# Designing a minibinder against Leptospira GrpE

The site on Leptospira protein GrpE posed a problem of mixed chemistry: its helices displayed aliphatic and aromatic side chains among charged and polar ones. A binder had to displace water from this surface while accommodating both kinds of group. All structures and binding outcomes described here were predicted from modelled interfaces, not measured.

Target sequence: MAEETNQSLEDQNVQVEEGQTISDEAIEQAVEGAEKELDNAKKEIESLKDSWLRERAEFQNYKRRTANDLLNARKESIKKFAEGLTGALDNLERVSNVPNQTPEVVAFVEGIKMVQKEFYSVLEKEGIKRLDPKGQPFDPMLMEAIASEESAEFTEETVVETYQAGYYHEEGESKQSIRPARVKVGKPQS

Starting binder sequence: EMTLEELIREVKAALREAKRAVDDFDDDGFADDQSDALDKMLDALERIAEKFAKKDGDDDLDVLLR

Folding the sequences together gives this model.
Amino acid sequence: MAEETNQSLEDQNVQVEEGQTISDEAIEQAVEGAEKELDNAKKEIESLKDSWLRERAEFQNYKRRTANDLLNARKESIKKFAEGLTGALDNLERVSNVPNQTPEVVAFVEGIKMVQKEFYSVLEKEGIKRLDPKGQPFDPMLMEAIASEESAEFTEETVVETYQAGYYHEEGESKQSIRPARVKVGKPQS
Amino acid sequence: EMTLEELIREVKAALREAKRAVDDFDDDGFADDQSDALDKMLDALERIAEKFAKKDGDDDLDVLLR
């Protein structure tokens, strides 16, 4: 920014050439006009800076929202995949737990158990966990009571038997059911 | 008590359901290494079912998985 200096002294007495005279009034008007243009330019620069900062902030917010949306969409897709697998996992569980195994069945079941373990490992890496809640308190968010019994041995609703394992997605402390465990609940006597 | 044949049938049913779930998921952003792991597991399941169906459980599982 140029500073005001001795230009007013030079402007007062300059009369050099034929037909050209610069008055003090003309000089003052030229200076005032230049100062207005500079002030207007400064205001325009500040306005553009403000607009640019708003645009950057909006873009940063858009980036954040887009990243969150993509993360949530992936989580929902993985939960749907796990839901589609639950029937297959139930079948493999039945095979793995068949009683009175002959030697040929033992060999077959050992192979199935190895694959079953890998299925659970893939799901767990995505935060999907199997729920077999026998002996745990009943939780209606993750379990469905399809049978009940009353006994003095229960002080609260407790899972007595799991008819079908549940699956849920765990993120931090939050749990979202994919398929509730189907259980028999023991209730306190009334 | 289930026979080996009935157990193989249950595994084949599980295989069909799992393949459907994997096929439906292909476009939804599983990491490539996890997708490959699922495909290998389905192939292993199928090989186990076929081996035991053909040989009446005559073969050792360790030989199958080599």
């Amino acid at each position: 920014m140029a500073e005001e200096t001795n230009q007013s002294l030079e402007d007062q007495n300059v009369q050099v050439e034929e037909g050209q005279t610069i008055s003090d009034e003309a000089i003052e008007q030229a200076v005032e006009g230049a100062e207005k243009e500079l002030d207007n330019a400064k205001k325009e620069i500040e306005s553009l800076k403000d607009s640019w900062l708003r645009e950057r902030a909006e873009f940063q917010n858009y980036k954040r929202r887009t990243a969150n949306d993509l993360l949530n969409a992936r989580k929902e897709s993985i939960k749907k995949f796990a839901e589609g697998l639950t029937g297959a996992l139930d079948n493999l569980e039945r095979v793995s737990n068949v009683p009175n195994q002959t030697p040929e069945v033992v060999a077959f079941v050992e192979g199935i158990k190895m694959v079953q373990k890998e299925f659970y490992s893939v799901l767990e890496k995505e935060g999907i966990k199997r729920l077999d809640p026998k002996g745990q308190p009943f939780d209606p968010m993750l379990m469905e009571a399809i049978a009940s019994e009353e006994s003095a041995e229960f002080t609260e609703e407790t899972v007595v038997e799991t008819y079908q394992a549940g699956y849920y997605h765990e993120e931090g402390e939050s749990k979202q059911s994919i398929r509730p465990a189907r259980v028999k609940v023991g209730k306190p006597q009334s | 008590e289930m026979t080996l044949e009935e157990l193989i049938r249950e595994v084949k049913a599980a295989l069909r359901e799992a393949k459907r779930a994997v096929d439906d998921f292909d476009d939804d952003g599983f990491a490539d290494d996890q997708s490959d792991a699922l495909d290998k597991m389905l192939d292993a399941l199928e090989r186990i079912a076929e081996k035991f169906a053909k040989k009446d459980g005559d073969d050792d599982l360790d030989v199958l998985l080599r």

The binder had 66 residues in three helices, so any higher residue number below belongs to GrpE. Each design was made from, and compared with, the best one so far, called the current lead.

## The first helix and its neighbors

With L4N+L7V+A21V+V22M, the modelled interface deteriorated sharply. In the starting binder, Leu4 and Leu7 had covered target Val105 and Phe108, while Ala21 and Val22 met Phe81. The variant could not be placed reliably on GrpE. Less nonpolar surface at one end of the helix, or crowding at the other, might have been responsible.

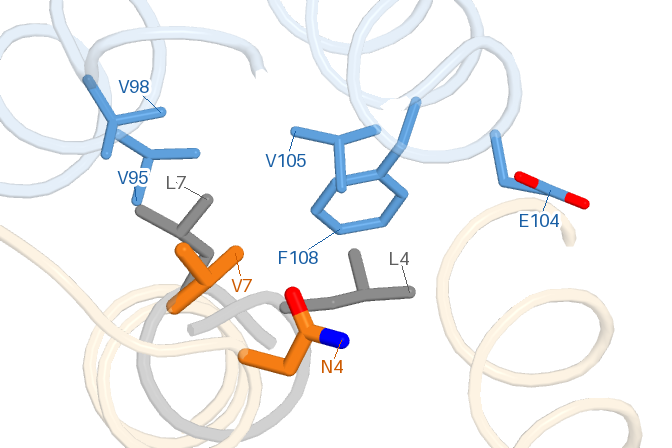
Binder changes L4N and L7V are shown near target Val95, Val98, Val105 and Phe108, with old side chains gray, new ones orange and target residues blue. In every panel, a dashed line is a polar contact in that particular model; the text counts only contacts that most of the models share.

The design I8D+A21V scored far below the current lead. Binder Ile8 had rested on target Phe108, and Ala21 on Phe81 and Gly84. No dependable complex emerged. Aspartate is costly to bury, and valine may have been too bulky opposite a glycine, where helices can approach closely, but neither change was tested alone.

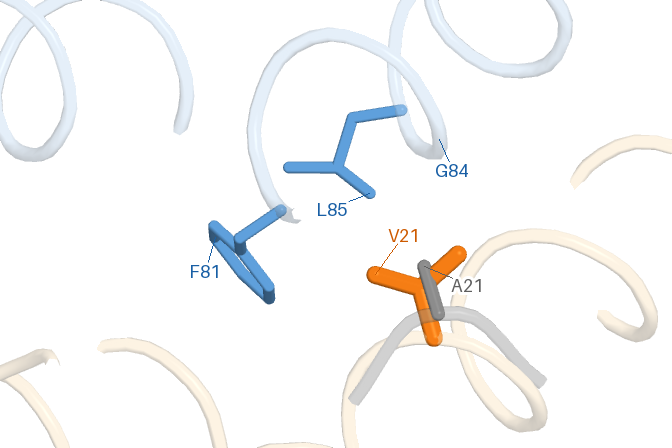
Binder change A21V is shown with target Phe81, Gly84 and Leu85.

E10S+L42F was computed to be unfavorable. Binder Glu10 had formed a salt bridge with target Arg94, whereas serine only grazed Val95. On the second helix, Phe42 engaged target Phe119 more fully than leucine had. However, binder Glu17 lost its hydrogen bond to the Ala88 backbone, and the third helix lost contact with Ala107 and Met114, suggesting that a local gain came with a wider disturbance.

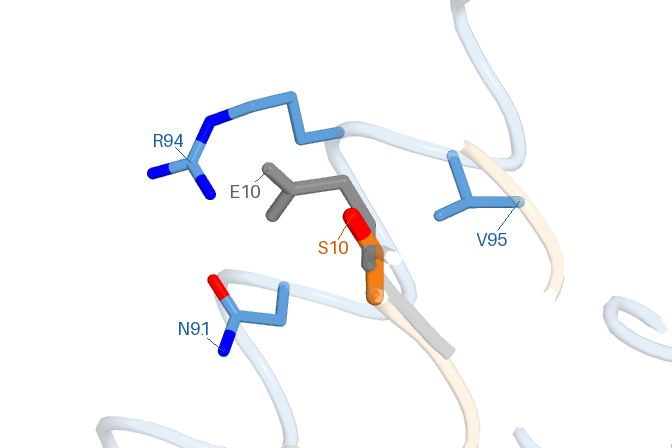
Binder change E10S appears beside target Asn91, Arg94 and Val95.

## The face of the second helix

E1Q+L45V made the modelled interface deteriorate greatly. Binder Glu1 had hardly reached target Asn100, but Leu45 had nestled against Leu92 and Val115. The variant's placement was uncertain. Valine seemed the likelier cause, since it is shorter than leucine and its branch next to the backbone suits a helix less well.

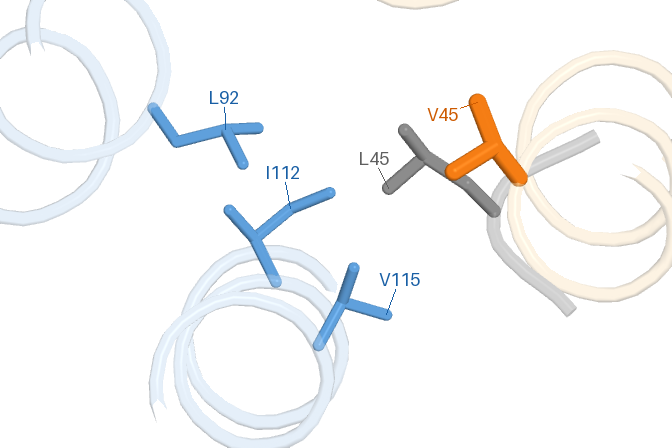
Binder change L45V is drawn with target Leu92, Ile112 and Val115.

L4F+M41Y scored below the current lead. Binder Phe4 kept leucine's partners. Tyr41 retained methionine's contacts with target Glu118 and Phe119, reached Val122 and formed a hydrogen bond with Glu118. Meanwhile, binder Leu7, Phe30 and Leu61 parted from target Phe108, Ile78 and Ala107, respectively. The larger rings may have been accommodated at the expense of packing elsewhere.

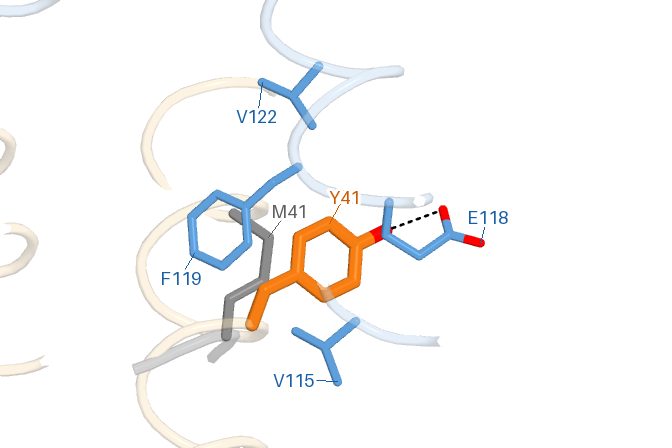
Binder change M41Y is shown among target Val115, Glu118, Phe119 and Val122.

The combination Q34L+I48Y+G57Y+L61V was computed to be strongly unfavorable and gave no trustworthy arrangement. Leucine could not reproduce the hydrogen bond from binder Gln34 to target Glu126, and tyrosine may have overfilled the space Ile48 occupied against Phe108 and Gly111. Binder Gly57 had lain near Glu104 and Leu61 against Ala107, so those changes could also have contributed.

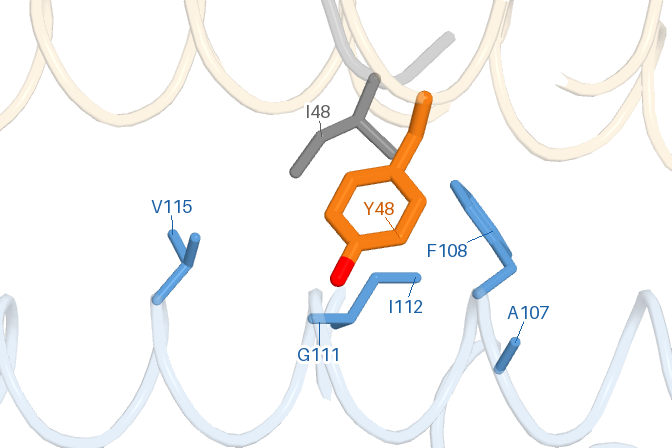
Binder change I48Y appears with target Ala107, Phe108, Gly111 and Ile112.

## The polar margins

With E10I+E17Q, the modelled interface improved, and this design became the current lead. Binder position 10 exchanged its salt bridge to target Arg94 for packing against Asn91 and Val95. Gln17 kept the hydrogen bond to the Ala88 backbone but no longer met Gly87, and binder Phe30 lost contact with Ile78.

An exposed salt bridge often contributes little because water competes for both charges. Isoleucine plausibly offered packing that the earlier serine could not, while glutamine preserved hydrogen bonding without a charge. Their separate contributions remained unknown, and both were carried forward.

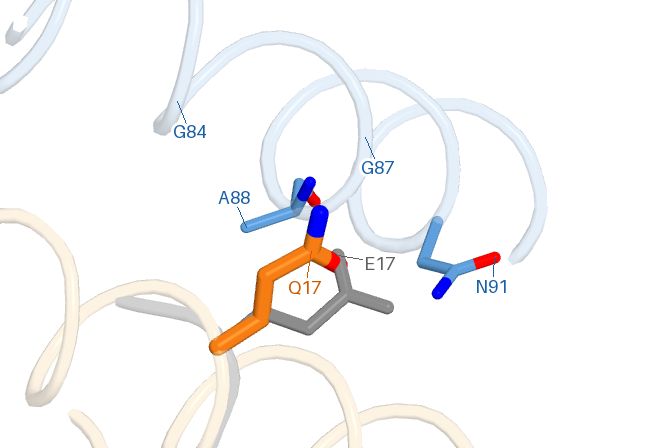
Binder change E17Q is shown beside target Gly84, Gly87, Ala88 and Asn91.

Q34D+F52Y scored about level with the current lead and was not retained. Binder Gln34 had lain against target Val122 and Glu126. Aspartate gained a salt bridge with Lys125 but sat near the negative Glu126, so attraction and repulsion may have cancelled. Binder Tyr52 covered Ala107 and Phe108 as phenylalanine had.

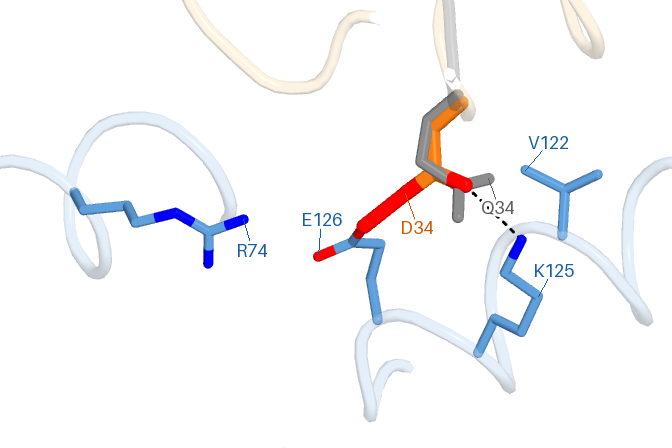
Binder change Q34D is drawn near target Val122, Lys125 and Glu126.

## The nonpolar strip between target Phe81 and Phe108

For A14P+A21Y+F25L+A31E, the modelled interface deteriorated severely. Binder Pro14 traded alanine's contact with target Leu92 for Asn91, and proline tends to distort helices. Tyr21 left Phe81 and Leu85 and hydrogen bonded to the Lys80 backbone, while Leu25 kept Phe81 but lost Ser77 and Ile78. Binder Gln17 also let go of Ala88. A new salt bridge from Glu31 to target Arg74 evidently did not compensate.

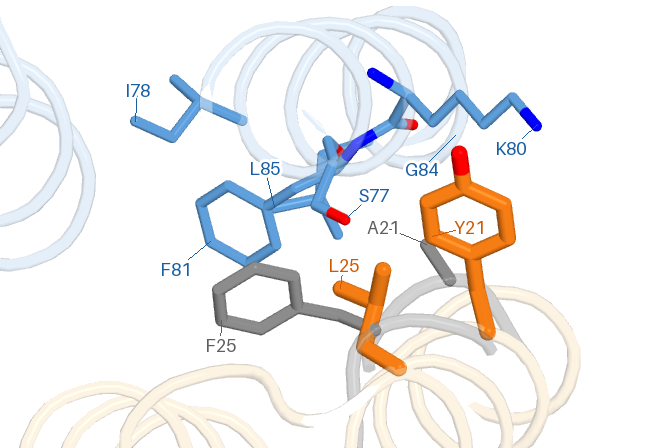
Binder changes A21Y and F25L appear with target Ser77, Ile78, Lys80, Phe81, Gly84 and Leu85.

L7E+I10Q scored far below the current lead. Binder Leu7 had been surrounded by target Val95, Val98, Val105 and Phe108, with Ile10 also covering Val95. The variant had no well-defined binding position, probably because a charge and an amide were poor substitutes against this hydrocarbon surface.

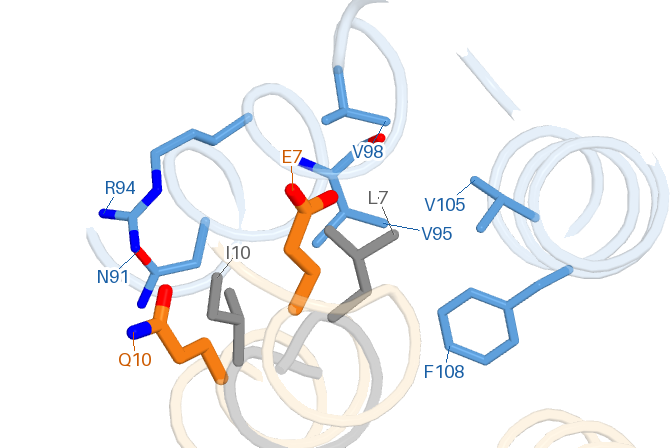
Binder changes L7E and I10Q are overlaid on the earlier design's pose, near target Asn91, Val95, Val98, Val105 and Phe108.

The pair L4F+L45F was computed to be highly unfavorable. The binder's leucines had fitted against target Glu104, Val105 and Phe108 at position 4, and Leu92 and Val115 at position 45. With both enlarged, no reliable complex was predicted. Since phenylalanine is also nonpolar, shape was the more likely difficulty.

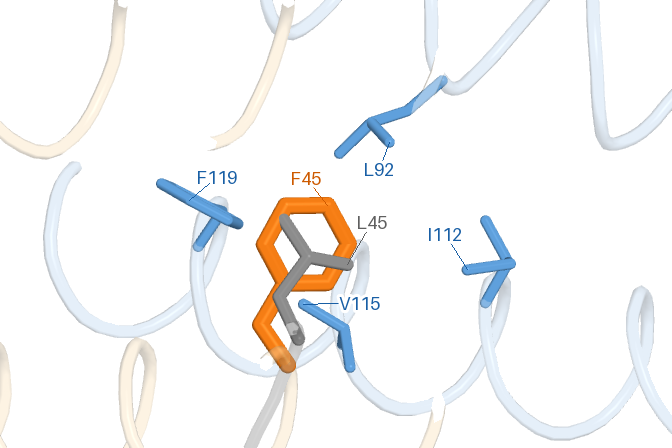
Binder change L45F is shown among target Leu92, Ile112, Val115 and Phe119.

## The connecting loop and its flanking helices

A31D+M41I+E46K+F52Y scored above the current lead and replaced it, carrying all four changes forward. Binder Ile41 kept target Glu118 and Phe119 but gave up the contacts methionine had made with Val115 and Val122 in the preceding lead. Tyr52 kept the same partners, and positions 31 and 46 had no persistent target contact before or after. The backbone of binder Gly29 gained a hydrogen bond to Arg74. The loop may have settled differently, but the contacts did not clearly explain the gain.

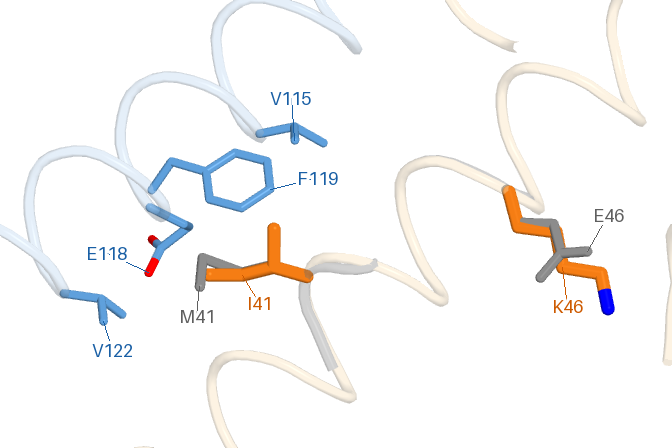
Binder changes M41I and E46K are drawn with target Val115, Glu118, Phe119 and Val122.

D28E+Q34D left the modelled interface essentially unchanged, and the current lead stayed. Binder Glu28 just reached target Arg74. Asp34 replaced glutamine's hydrogen bond to Glu126 with a salt bridge to Lys125, again bringing like charges together at Glu126 in what appeared to be an even trade.

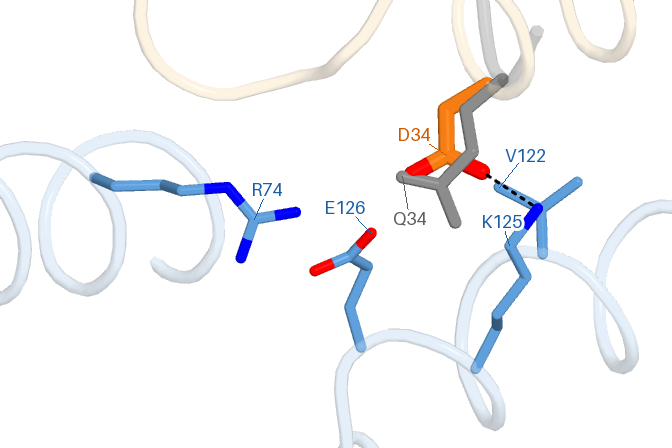
Binder change Q34D appears with target Arg74, Lys125 and Glu126.

A13S+F25Y+A44S+I48T was computed to be roughly neutral and was not adopted. Like the alanines before them, binder Ser13 and Ser44 only brushed target Asn91 and Val115, respectively. Tyr25 kept Phe81 but lost Ser77, and Thr48 preserved contact with Phe108 and Gly111. Binder Gln17 lost a hydrogen bond it had by then formed with Asn91. The added hydroxyl groups were perhaps tolerated because side-chain shapes changed little.

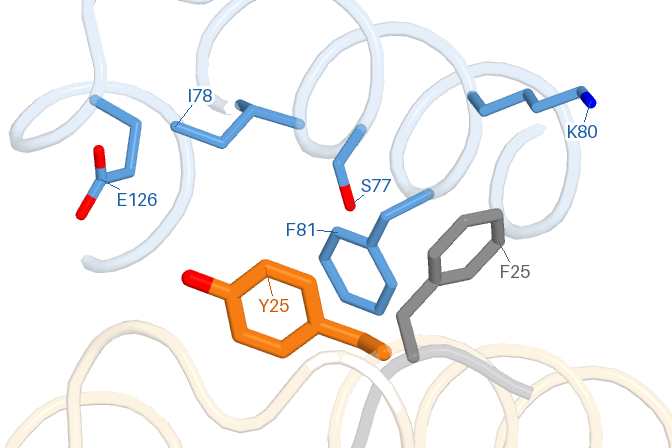
Binder change F25Y is shown near target Ser77, Ile78 and Phe81.

## The center around target Leu92 and Val115

With L7I+Q17T+A37Y+L45I, the modelled interface deteriorated steeply, and the binder could not be positioned with confidence. Isoleucine's different branching may have disturbed the fit of Leu7 among the target's valines, or of Leu45 against Leu92 and Val115. Threonine might also have fallen short of glutamine's hydrogen bonds to Ala88 and Asn91, while tyrosine added bulk where binder Ala37 had skimmed Val122.

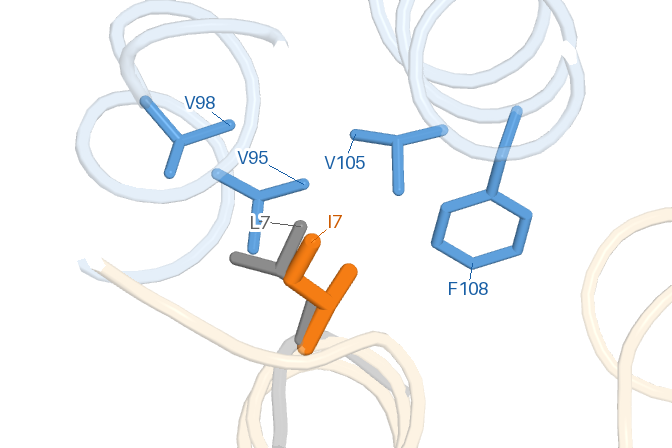
Binder change L7I is drawn among target Val95, Val98, Val105 and Phe108.

L45F+I48L scored below the current lead. Both binder positions kept their partners, with Phe45 also reaching target Phe119 and Leu48 reaching Ile112, but Tyr52 lost Ala107. Added contacts thus did not ensure a better predicted fit, possibly because the central ring shifted the helix.

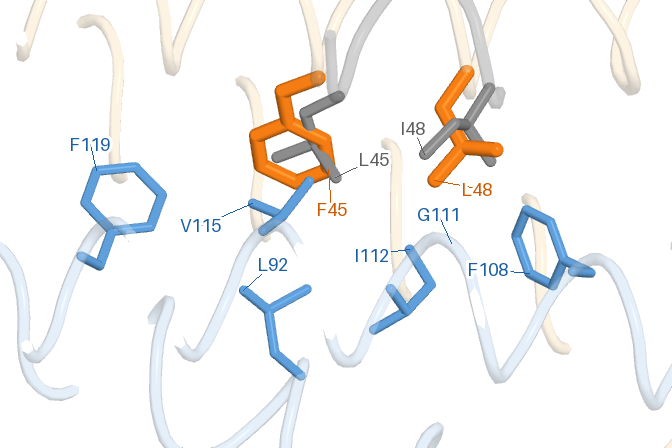
Binder changes L45F and I48L appear with target Leu92, Phe108, Ile112, Val115 and Phe119.

A37V+L45K was computed to be very unfavorable and yielded no credible placement. Binder Ala37 had made only glancing contact with target Val122, so the likelier cause was lysine, which would have brought a charge to the nonpolar site between Leu92 and Val115.

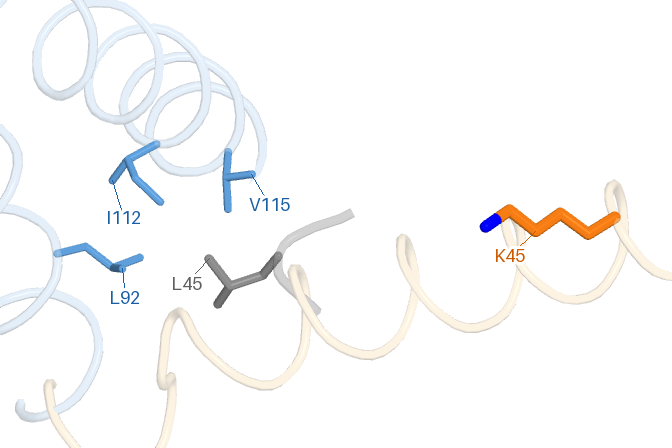
Binder change L45K is overlaid on the earlier design's pose, beside target Leu92, Ile112 and Val115.

## The interface as a whole

The best design carried E10I+E17Q+A31D+M41I+E46K+F52Y. It scored above the starting binder, and its interface was predicted with confidence.

Final binder sequence: EMTLEELIRIVKAALRQAKRAVDDFDDDGFDDDQSDALDKILDALKRIAEKYAKKDGDDDLDVLLR

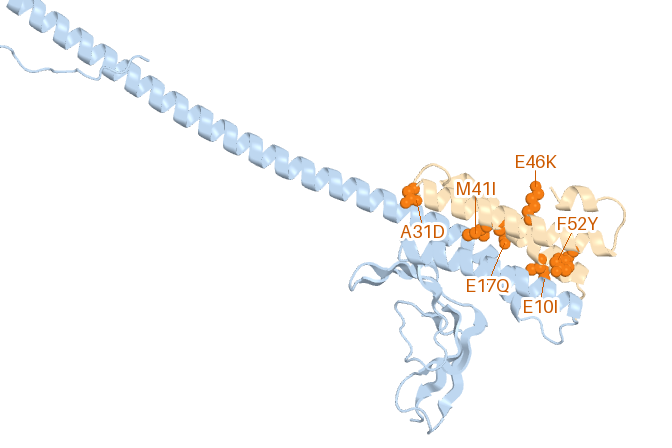
The final complex is shown with GrpE pale blue, the binder pale orange and side chains that differ from the start as orange spheres.

The predictions favored a continuous, closely fitted nonpolar face. Binder Leu4, Leu7, Ile8, Val11, Ile48 and Tyr52 surrounded target Phe108. Ala14, Ile41 and Leu45 covered the center at Leu92, Val115 and Phe119, while Ala21, Val22, Phe25, Phe30 and Leu38 gathered around Phe81. Leucine was preferred at positions 4, 7 and 45, and alanine at 14 and 21. Every design that replaced them scored lower, although always with accompanying changes.

At the margins, the models favored Ile10 together with a neutral, hydrogen-bonding Gln17. They accepted either phenylalanine or tyrosine at 25 and 52, threonine at 48, and glutamine or aspartate at 34. They argued against charges at 7, 8 or 45, proline within the first helix, and large rings at 21, 41, 45 or 48, even where these made new contacts.